A nanobody against a Planctomycetaceae flavohemoprotein

The site on this flavohemoprotein posed a problem of mixed chemistry: carboxylates, which are costly to strip of water, lay beside basic residues and a hydrophobic patch on a largely helical surface. All structures and binding effects here were computed predictions, with nothing measured experimentally.

Target: MLLALELMPVPMTTVETVRESYARCRQNPDFFDAFYDHFARKSSEIGPLFSNTDMQKQNELLSDAIVSLISFAKGDSAARQHIEEIRLSHDRYQLNIKPKWYPFWIEALLDTIKESDPDCTPELLENWQTVIQPGIDHILSFHSGVRRDESAE

Starting nanobody: QVQLQESGGGLVQAGGSLRLSCAASGRTDSTFRMGWFRQAPGKEREFVAAISVEFGFTNYADSVKGRFTISRDNAKNTVYLQMNSLKPEDTAVYYCAAAVRRERGRPNRYWGQGTQVTVSS

In silico complex, binder last:
């Protein structure tokens, strides 16, 4: 096990601030659908990724991903496993998010939060990015030789 | 500042079809989502279907999936709900809804007056 690098932990007060913001955002019944509109607007290549998608199911995947990213920042074990599954899966979770789209995904999420949280400030948006970035960095990371298909059984 | 006018409701026998229309007027340039909800007597209002104005993404309640189809005519600012294979359980007042972006804060949601759909057995 490699213990040489430790990331600076996200303060628990920052994680809680973001969790409270998400609860306020969820009072917007259009939150998830608005996210996909914001996301599709970032590039003409994005909308077609969802043209045959069950958007109800896609909204559930988005909801699960947001919760997992927030919990990942505080080291939750279930969240770490879910984020690791996203990292290892190419298309398995039907998120349709190639690595090159994650900057736009983040921007779309922040746009949607700004639209949905009546208490939103520029500092709150910075806190959101601080909280979700560790999980996104993990999803985008590459570990030479650590991933093998073990299905040879 | 968006007005929604439903039409197309009525009485139909089980197994039949109806097509609901909802025309939007007023300040429609920030409308990003339109759709349908329904409310049966003694029940809470429930989601039926919605469509993204710009991108055409559609959502359906599980209870109507495969039977109902939502579509939009952008030139007329109108959405349609094609309801096929109707069941007595679909009997309700159907409300058109629109989500309209603001510069700050949550989108405003606007509602039509509703149109009655009655499915007889």
């Amino acid at each position: 096990m490699l213990l040489a690098l430790e990331l600076m932990p996200v303060p628990m007060t920052t994680v809680e601030t973001v969790r409270e913001s998400y609860a306020r955002c969820r009072q917007n019944p259009d939150f998830f659908d608005a996210f996909y509109d914001h996301f599709a607007r970032k590039s003409s290549e994005i909308g077609p990724l969802f043209s045959n998608t069950d958007m109800q199911k896609q909204n559930e995947l988005l909801s699960d991903a947001i919760v997992s990213l927030i919990s990942f920042a505080k080291g939750d074990s279930a969240a770490r496993q879910h984020i690791e599954e996203i990292r290892l899966s190419h298309d398995r979770y039907q998120l349709n998010i190639k690595p090159k789209w994650y900057p736009f995904w983040i921007e779309a999420l922040l746009d949607t939060i700004k639209e949905s949280d009546p208490d939103c400030t520029p500092e709150l948006l910075e806190n959101w990015q601080t909280v979700i970035q560790p999980g996104i960095d993990h999803i985008l990371s590459f570990h030479s030789g650590v991933r093998r298909d073990e299905s040879a059984e | 500042q968006v007005q929604l006018q439903e039409s197309g409701g009525g009485l139909v026998q089980a197994g039949g079809s109806l097509r609901l229309s909802c025309a939007a007027s007023g300040r429609t340039d920030s409308t990003f989502r339109m759709g349908w909800f329904r409310q049966a007597p003694g029940k809470e209002r429930e989601f039926v279907a919605a469509i993204s104005v710009e991108f055409g993404f559609t959502n359906y309640a599980d209870s109507v999936k495969g039977r109902f189809t939502i579509s939009r005519d952008n030139a007329k600012n109108t959405v349609y709900l094609q309801m096929n294979s109707l069941k007595p359980e679909d009997t309700a007042v159907y409300y058109c809804a629109a989500a309209v972006r603001r510069e700050r804060g949550r989108p405003n949601r606007y509602w039509g007056q509703g149109t009655q759909v009655t499915v007889s057995s």

Numbering ran sequentially along each chain, without an antibody scheme. Initially, the binder's Phe57 occupied the hydrophobic patch, while its Arg33, Arg101 and Arg109 paired with target Asp33, Glu115 and Asp30, respectively. Each round made substitutions in the parent, the best binder so far.

1. Checked in silico, G105N looked like a wash. Gly105 in CDR3 had only grazed target Glu115, and asparagine found no lasting partner. Polar contacts shifted elsewhere without net benefit, and glycine stayed.

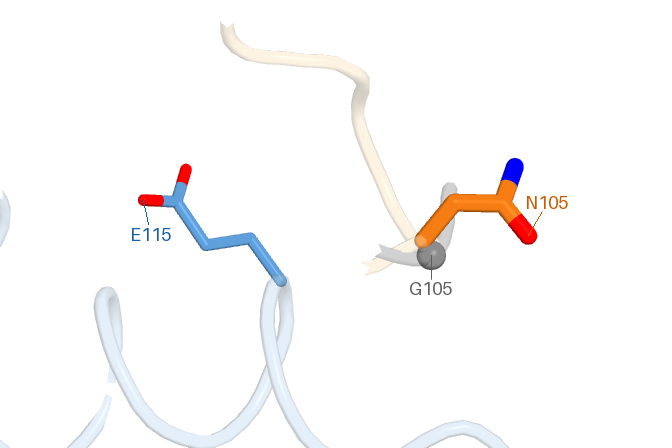
G105N near target Glu115, with the old residue gray, the new orange and the target blue. Dashes in these pictures mark polar contacts in a single prediction; only those that persist from model to model count as bonds in the text.

2. Following F32L+S52E+F57L, the nanobody was predicted to bind far more weakly, and it could not be placed reliably. Binder Phe32 had rested against target Asp30 and Ala34, and Ser52 had hydrogen-bonded to target Asp37. Repulsion from Asp37 or the loss of aromatic surface could have been responsible.

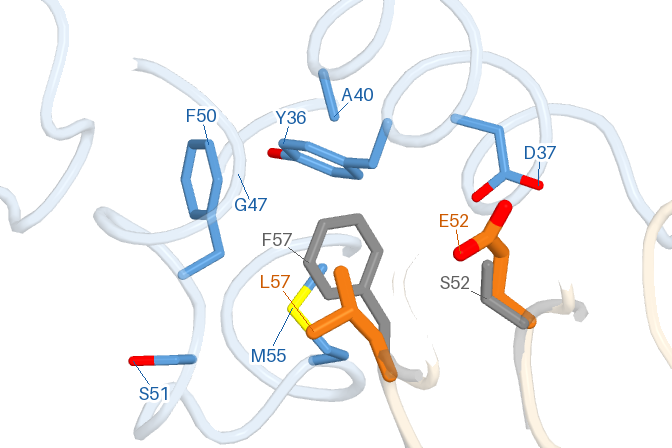
F57L and S52E overlaid on the parent's pose, near target Tyr36, Asp37 and Phe50.

3. T58K left the modelled interaction essentially alone and was not kept. This CDR2 position skirted target Met55, and lysine merely brushed that residue and target Thr53, suggesting a peripheral role.

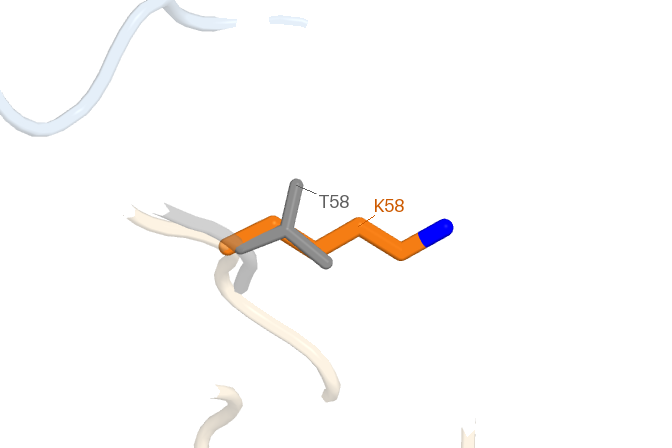
T58K, with no target residue close enough to draw.

4. The F57W+R101Y+P107I variant was predicted to outperform the parent, and replaced it. In CDR2, Trp57 preserved the contacts with target Tyr36, Ala40, Gly47, Phe50 and Met55, adding a hydrogen bond to the Gly47 backbone. In CDR3, Tyr101 gave up the salt bridge to target Glu115 but hydrogen-bonded to Asp37, lay against His38 and removed a positive charge near Arg41. Binder Ile107, whose backbone could donate a hydrogen bond as proline's could not, made main-chain bonds to target Asn28 and Glu115. Any of these might have outweighed the polar contacts lost at binder positions 52, 54 and 59.

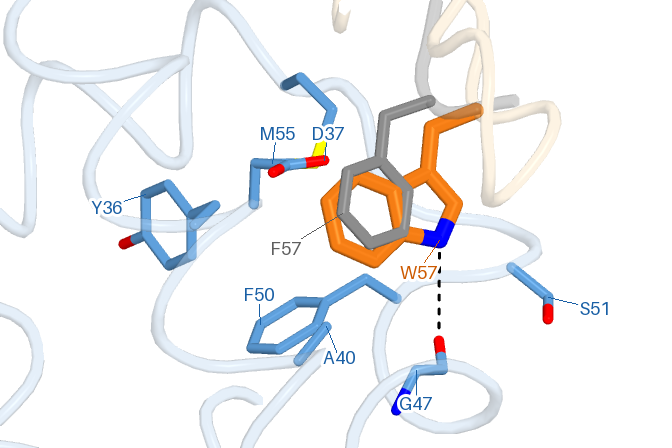
F57W among target Tyr36, Ala40, Gly47, Phe50 and Met55.

5. Once A99P+R106E+I107A was in the sequence, computed affinity was far lower. In CDR3, Pro99 still touched target Asp30, but Ala107 lost isoleucine's hold on target Asn28, Ala34 and Glu115. Binder Glu106 found no partner, and its charge may have pushed the loop off this acidic edge.

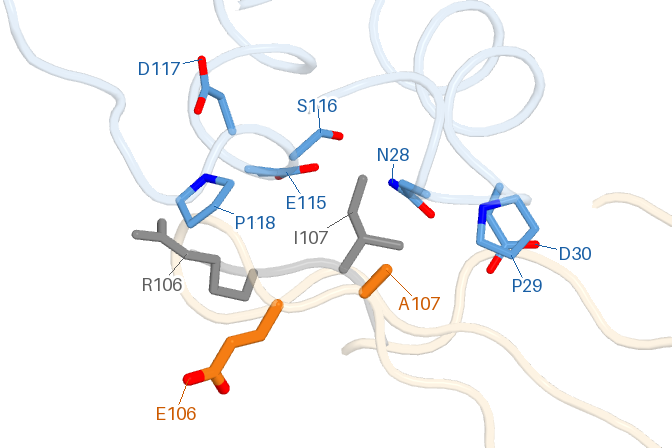
I107A and R106E near target Asn28, Glu115 and Asp117.

6. In silico, N59W looked like a large downgrade. Asn59 in CDR2 had leaned on target Gln56; tryptophan also reached target Met55 and hydrogen-bonded to Asp33. These added contacts did not explain the loss, though the ring may have been too bulky.

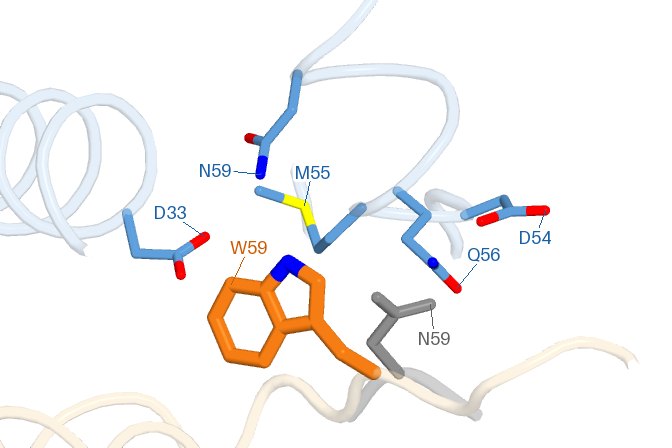
Binder N59W beside target Asp33, Met55 and Gln56.

7. Following A99D, predicted binding was far weaker, and no dependable complex emerged. Binder Ala99 had sat against target Asp30, so the substitution probably forced like charges together.

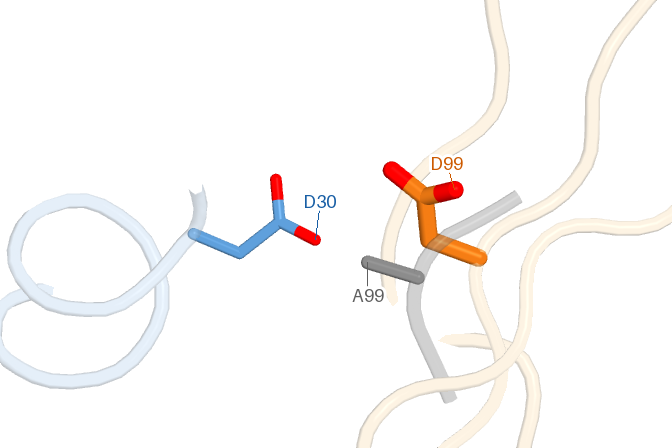
A99D beside target Asp30.

8. The main point about E54L+F55D+Y101H was that it greatly weakened the modelled interaction. The nanobody adopted a different pose, with Leu54 on target Leu7 and Pro9, Asp55 at target Arg80 and His101 at target Asp137. Binder Phe55 had covered target Asp37, Ala40 and Arg41, where a carboxylate was plausibly unwelcome.

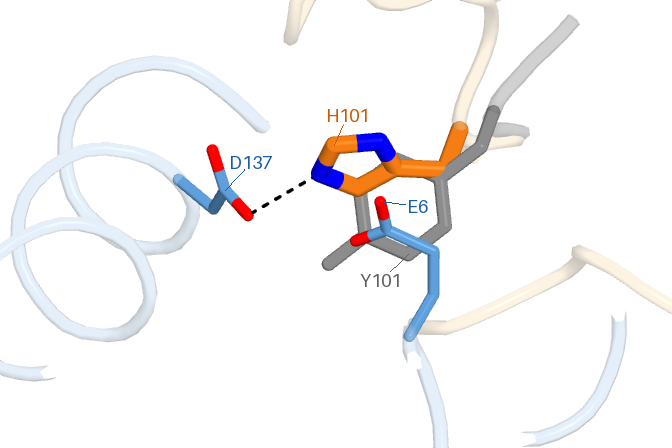
Y101H near target Glu6 and Asp137, with the parent overlaid on the new pose.

9. The E54D+Y101L+G105S variant performed on par with the parent in the predictions and was not retained. Binder Asp54 formed a salt bridge with target Arg41 but approached Asp37's like charge. Binder Leu101 touched Asp37 without tyrosine's hydrogen bond, and Ser105 remained marginal. Gains and losses may have cancelled.

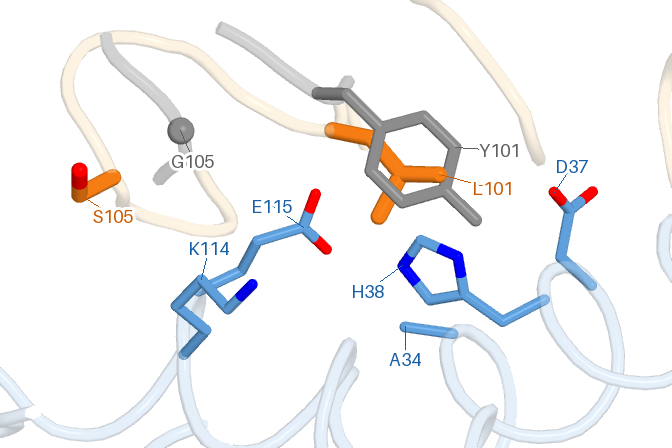
Y101L and G105S near target Asp37, His38 and Glu115.

10. With D29S+R33K+N108A in place, expected affinity was higher, and this became the parent. Lys33 in CDR1 bridged target Asp30 and Asp33, where arginine had engaged only Asp33, although binder Lys65 lost its pairing with target Asp54. Binder Ser29 and Ala108 made no persistent contact. Lysine's pairing offered one explanation and removal of Asp29's negative charge another, but neither was isolated.

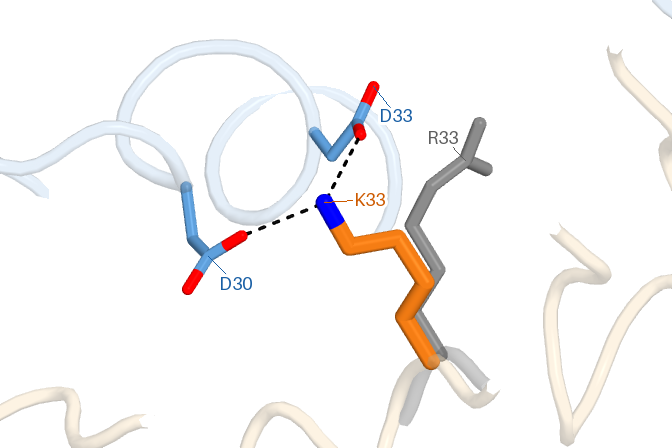
R33K beside target Asp30 and Asp33.

11. Checked computationally, F32Y looked like a severe downgrade, leaving no trustworthy binding mode. Phe32 in CDR1 had nestled against target Asp33, Ala34 and Asp37, which perhaps left no room for an added hydroxyl.

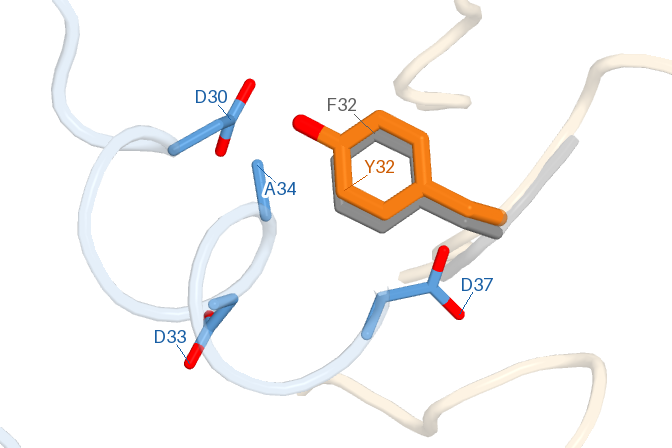
F32Y beside target Asp33, Ala34 and Asp37.

12. Following R102T, the nanobody was predicted to bind more strongly, and the substitution was carried forward. Neither residue at this CDR3 position touched the target consistently, so the contacts did not explain the gain.

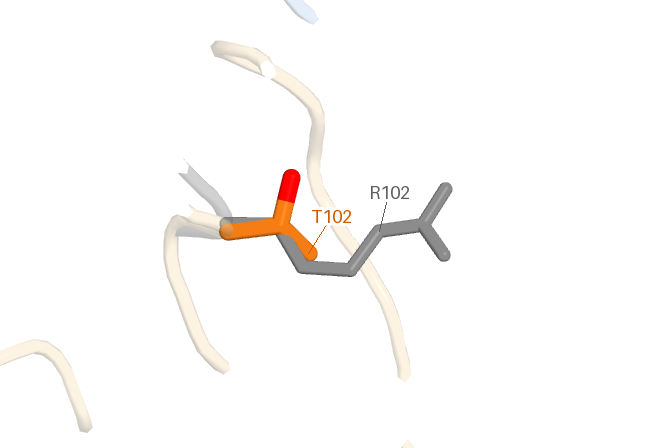
R102T, with no target residue close enough to draw.

13. F32L+N59S+Y101F weakened the computed interaction. Binder Leu32 and Ser59 kept their predecessors' partners, but Phe101 could not hydrogen-bond to target Asp37, and binder Ile107 lost its packing against target Asn28. The missing hydroxyl was an uncertain culprit, since round 9 had tolerated its absence.

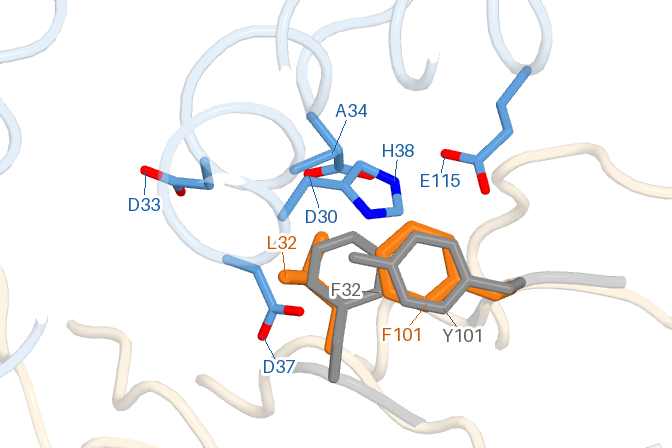
Y101F and F32L near target Ala34, Asp37 and His38.

14. The G105L+R106E+R109P variant was predicted to perform worse than the parent. Binder Arg106 had hydrogen-bonded to the target's Lys114 backbone and rested on Pro118, whereas glutamate only skimmed Glu115. Binder Pro109 abandoned target Pro29 and the Asp30 salt bridge, while Leu105 stayed peripheral. Losing positive charge from CDR3 probably hurt.

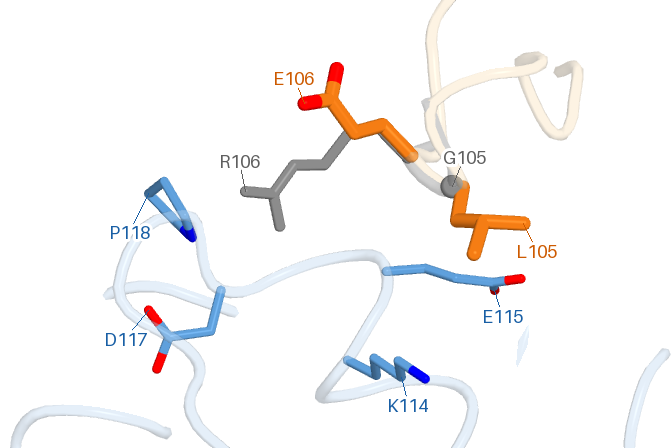
R106E and G105L near target Lys114, Glu115 and Pro118.

15. Once A99W+Y101I+R106Q was introduced, predicted affinity was lower. Binder Trp99 gained a hydrogen bond to target Asp30, but binder Lys33 lost its salt bridge there, possibly through crowding. Ile101 and Gln106 also gave up the hydrogen bonds to target Asp37 and Lys114, respectively.

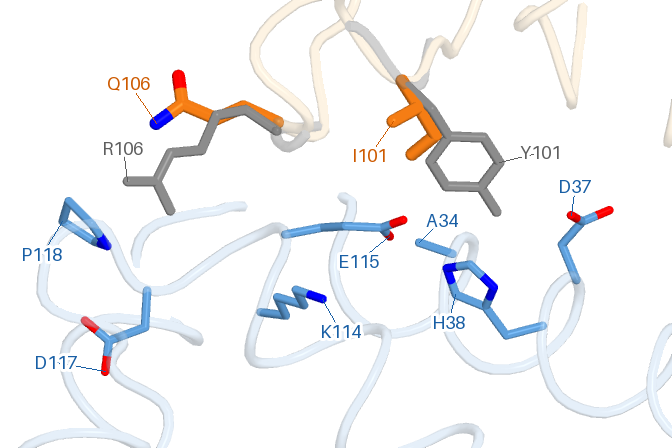
Y101I and R106Q near target Asp37, Lys114 and Glu115.

16. In silico, A99L+R106K+R109E looked like a major downgrade, with no convincing placement. Binder Ala99 and Arg109 had both met target Asp30, so added bulk and a reversed charge there seemed likelier causes than the conservative lysine.

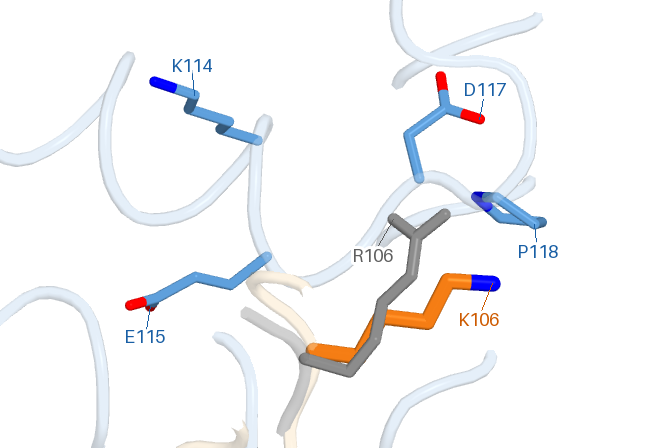
R106K overlaid on the parent's pose, near target Lys114 and Pro118.

17. Following W57Y+N59T+R106L, modelled binding was far weaker, and the nanobody's position became uncertain. The substitutions removed the indole on the hydrophobic patch, the amide beside target Gln56 and the arginine at target Lys114, and their effects could not be separated.

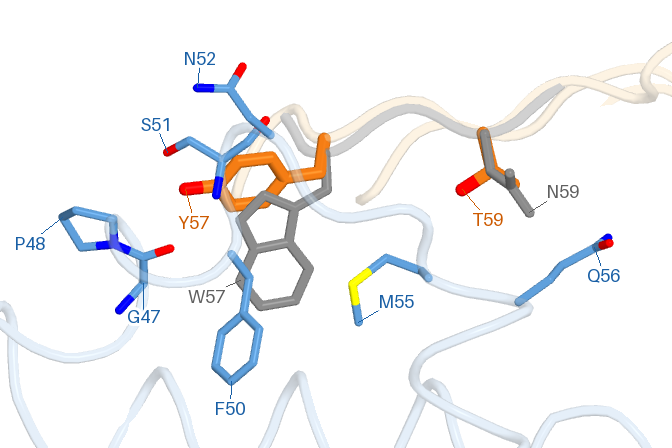
W57Y and N59T overlaid on the parent's pose, near target Gly47, Phe50 and Gln56.

The best design came from round 12. It carried D29S+R33K+F57W+R101Y+R102T+P107I+N108A and was predicted to bind far better than the start, through a confidently modelled interface.

Final nanobody: QVQLQESGGGLVQAGGSLRLSCAASGRTSSTFKMGWFRQAPGKEREFVAAISVEFGWTNYADSVKGRFTISRDNAKNTVYLQMNSLKPEDTAVYYCAAAVYTERGRIARYWGQGTQVTVSS

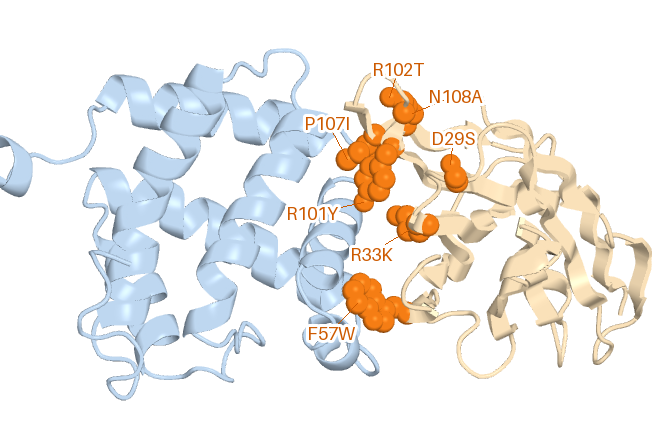
The final complex, target pale blue and binder pale orange, with substituted side chains as orange spheres.

The predictions favored an aromatic core on the binder: Phe32 and Phe55 against the target helix bearing Asp37, and Trp57 on the hydrophobic patch, bonded to the target's Gly47 backbone. Tyr101 suited target Asp37 and His38, though leucine passed in one combination, and Ile107 supplied packing and backbone bonds at target Asn28 and Glu115. Around this core they favored positive charge, with Lys33 at target Asp30 and Asp33, Arg109 at target Asp30, and Arg106 at the target's Lys114 backbone. Most of these preferences rested on combined substitutions.

Single substitutions gave the firmest guidance, favoring threonine over arginine at binder position 102 and arguing against tyrosine at 32, tryptophan at 59 and aspartate at 99. More tentatively, the predictions favored keeping Ala99 small and avoiding new carboxylates opposite the target's own.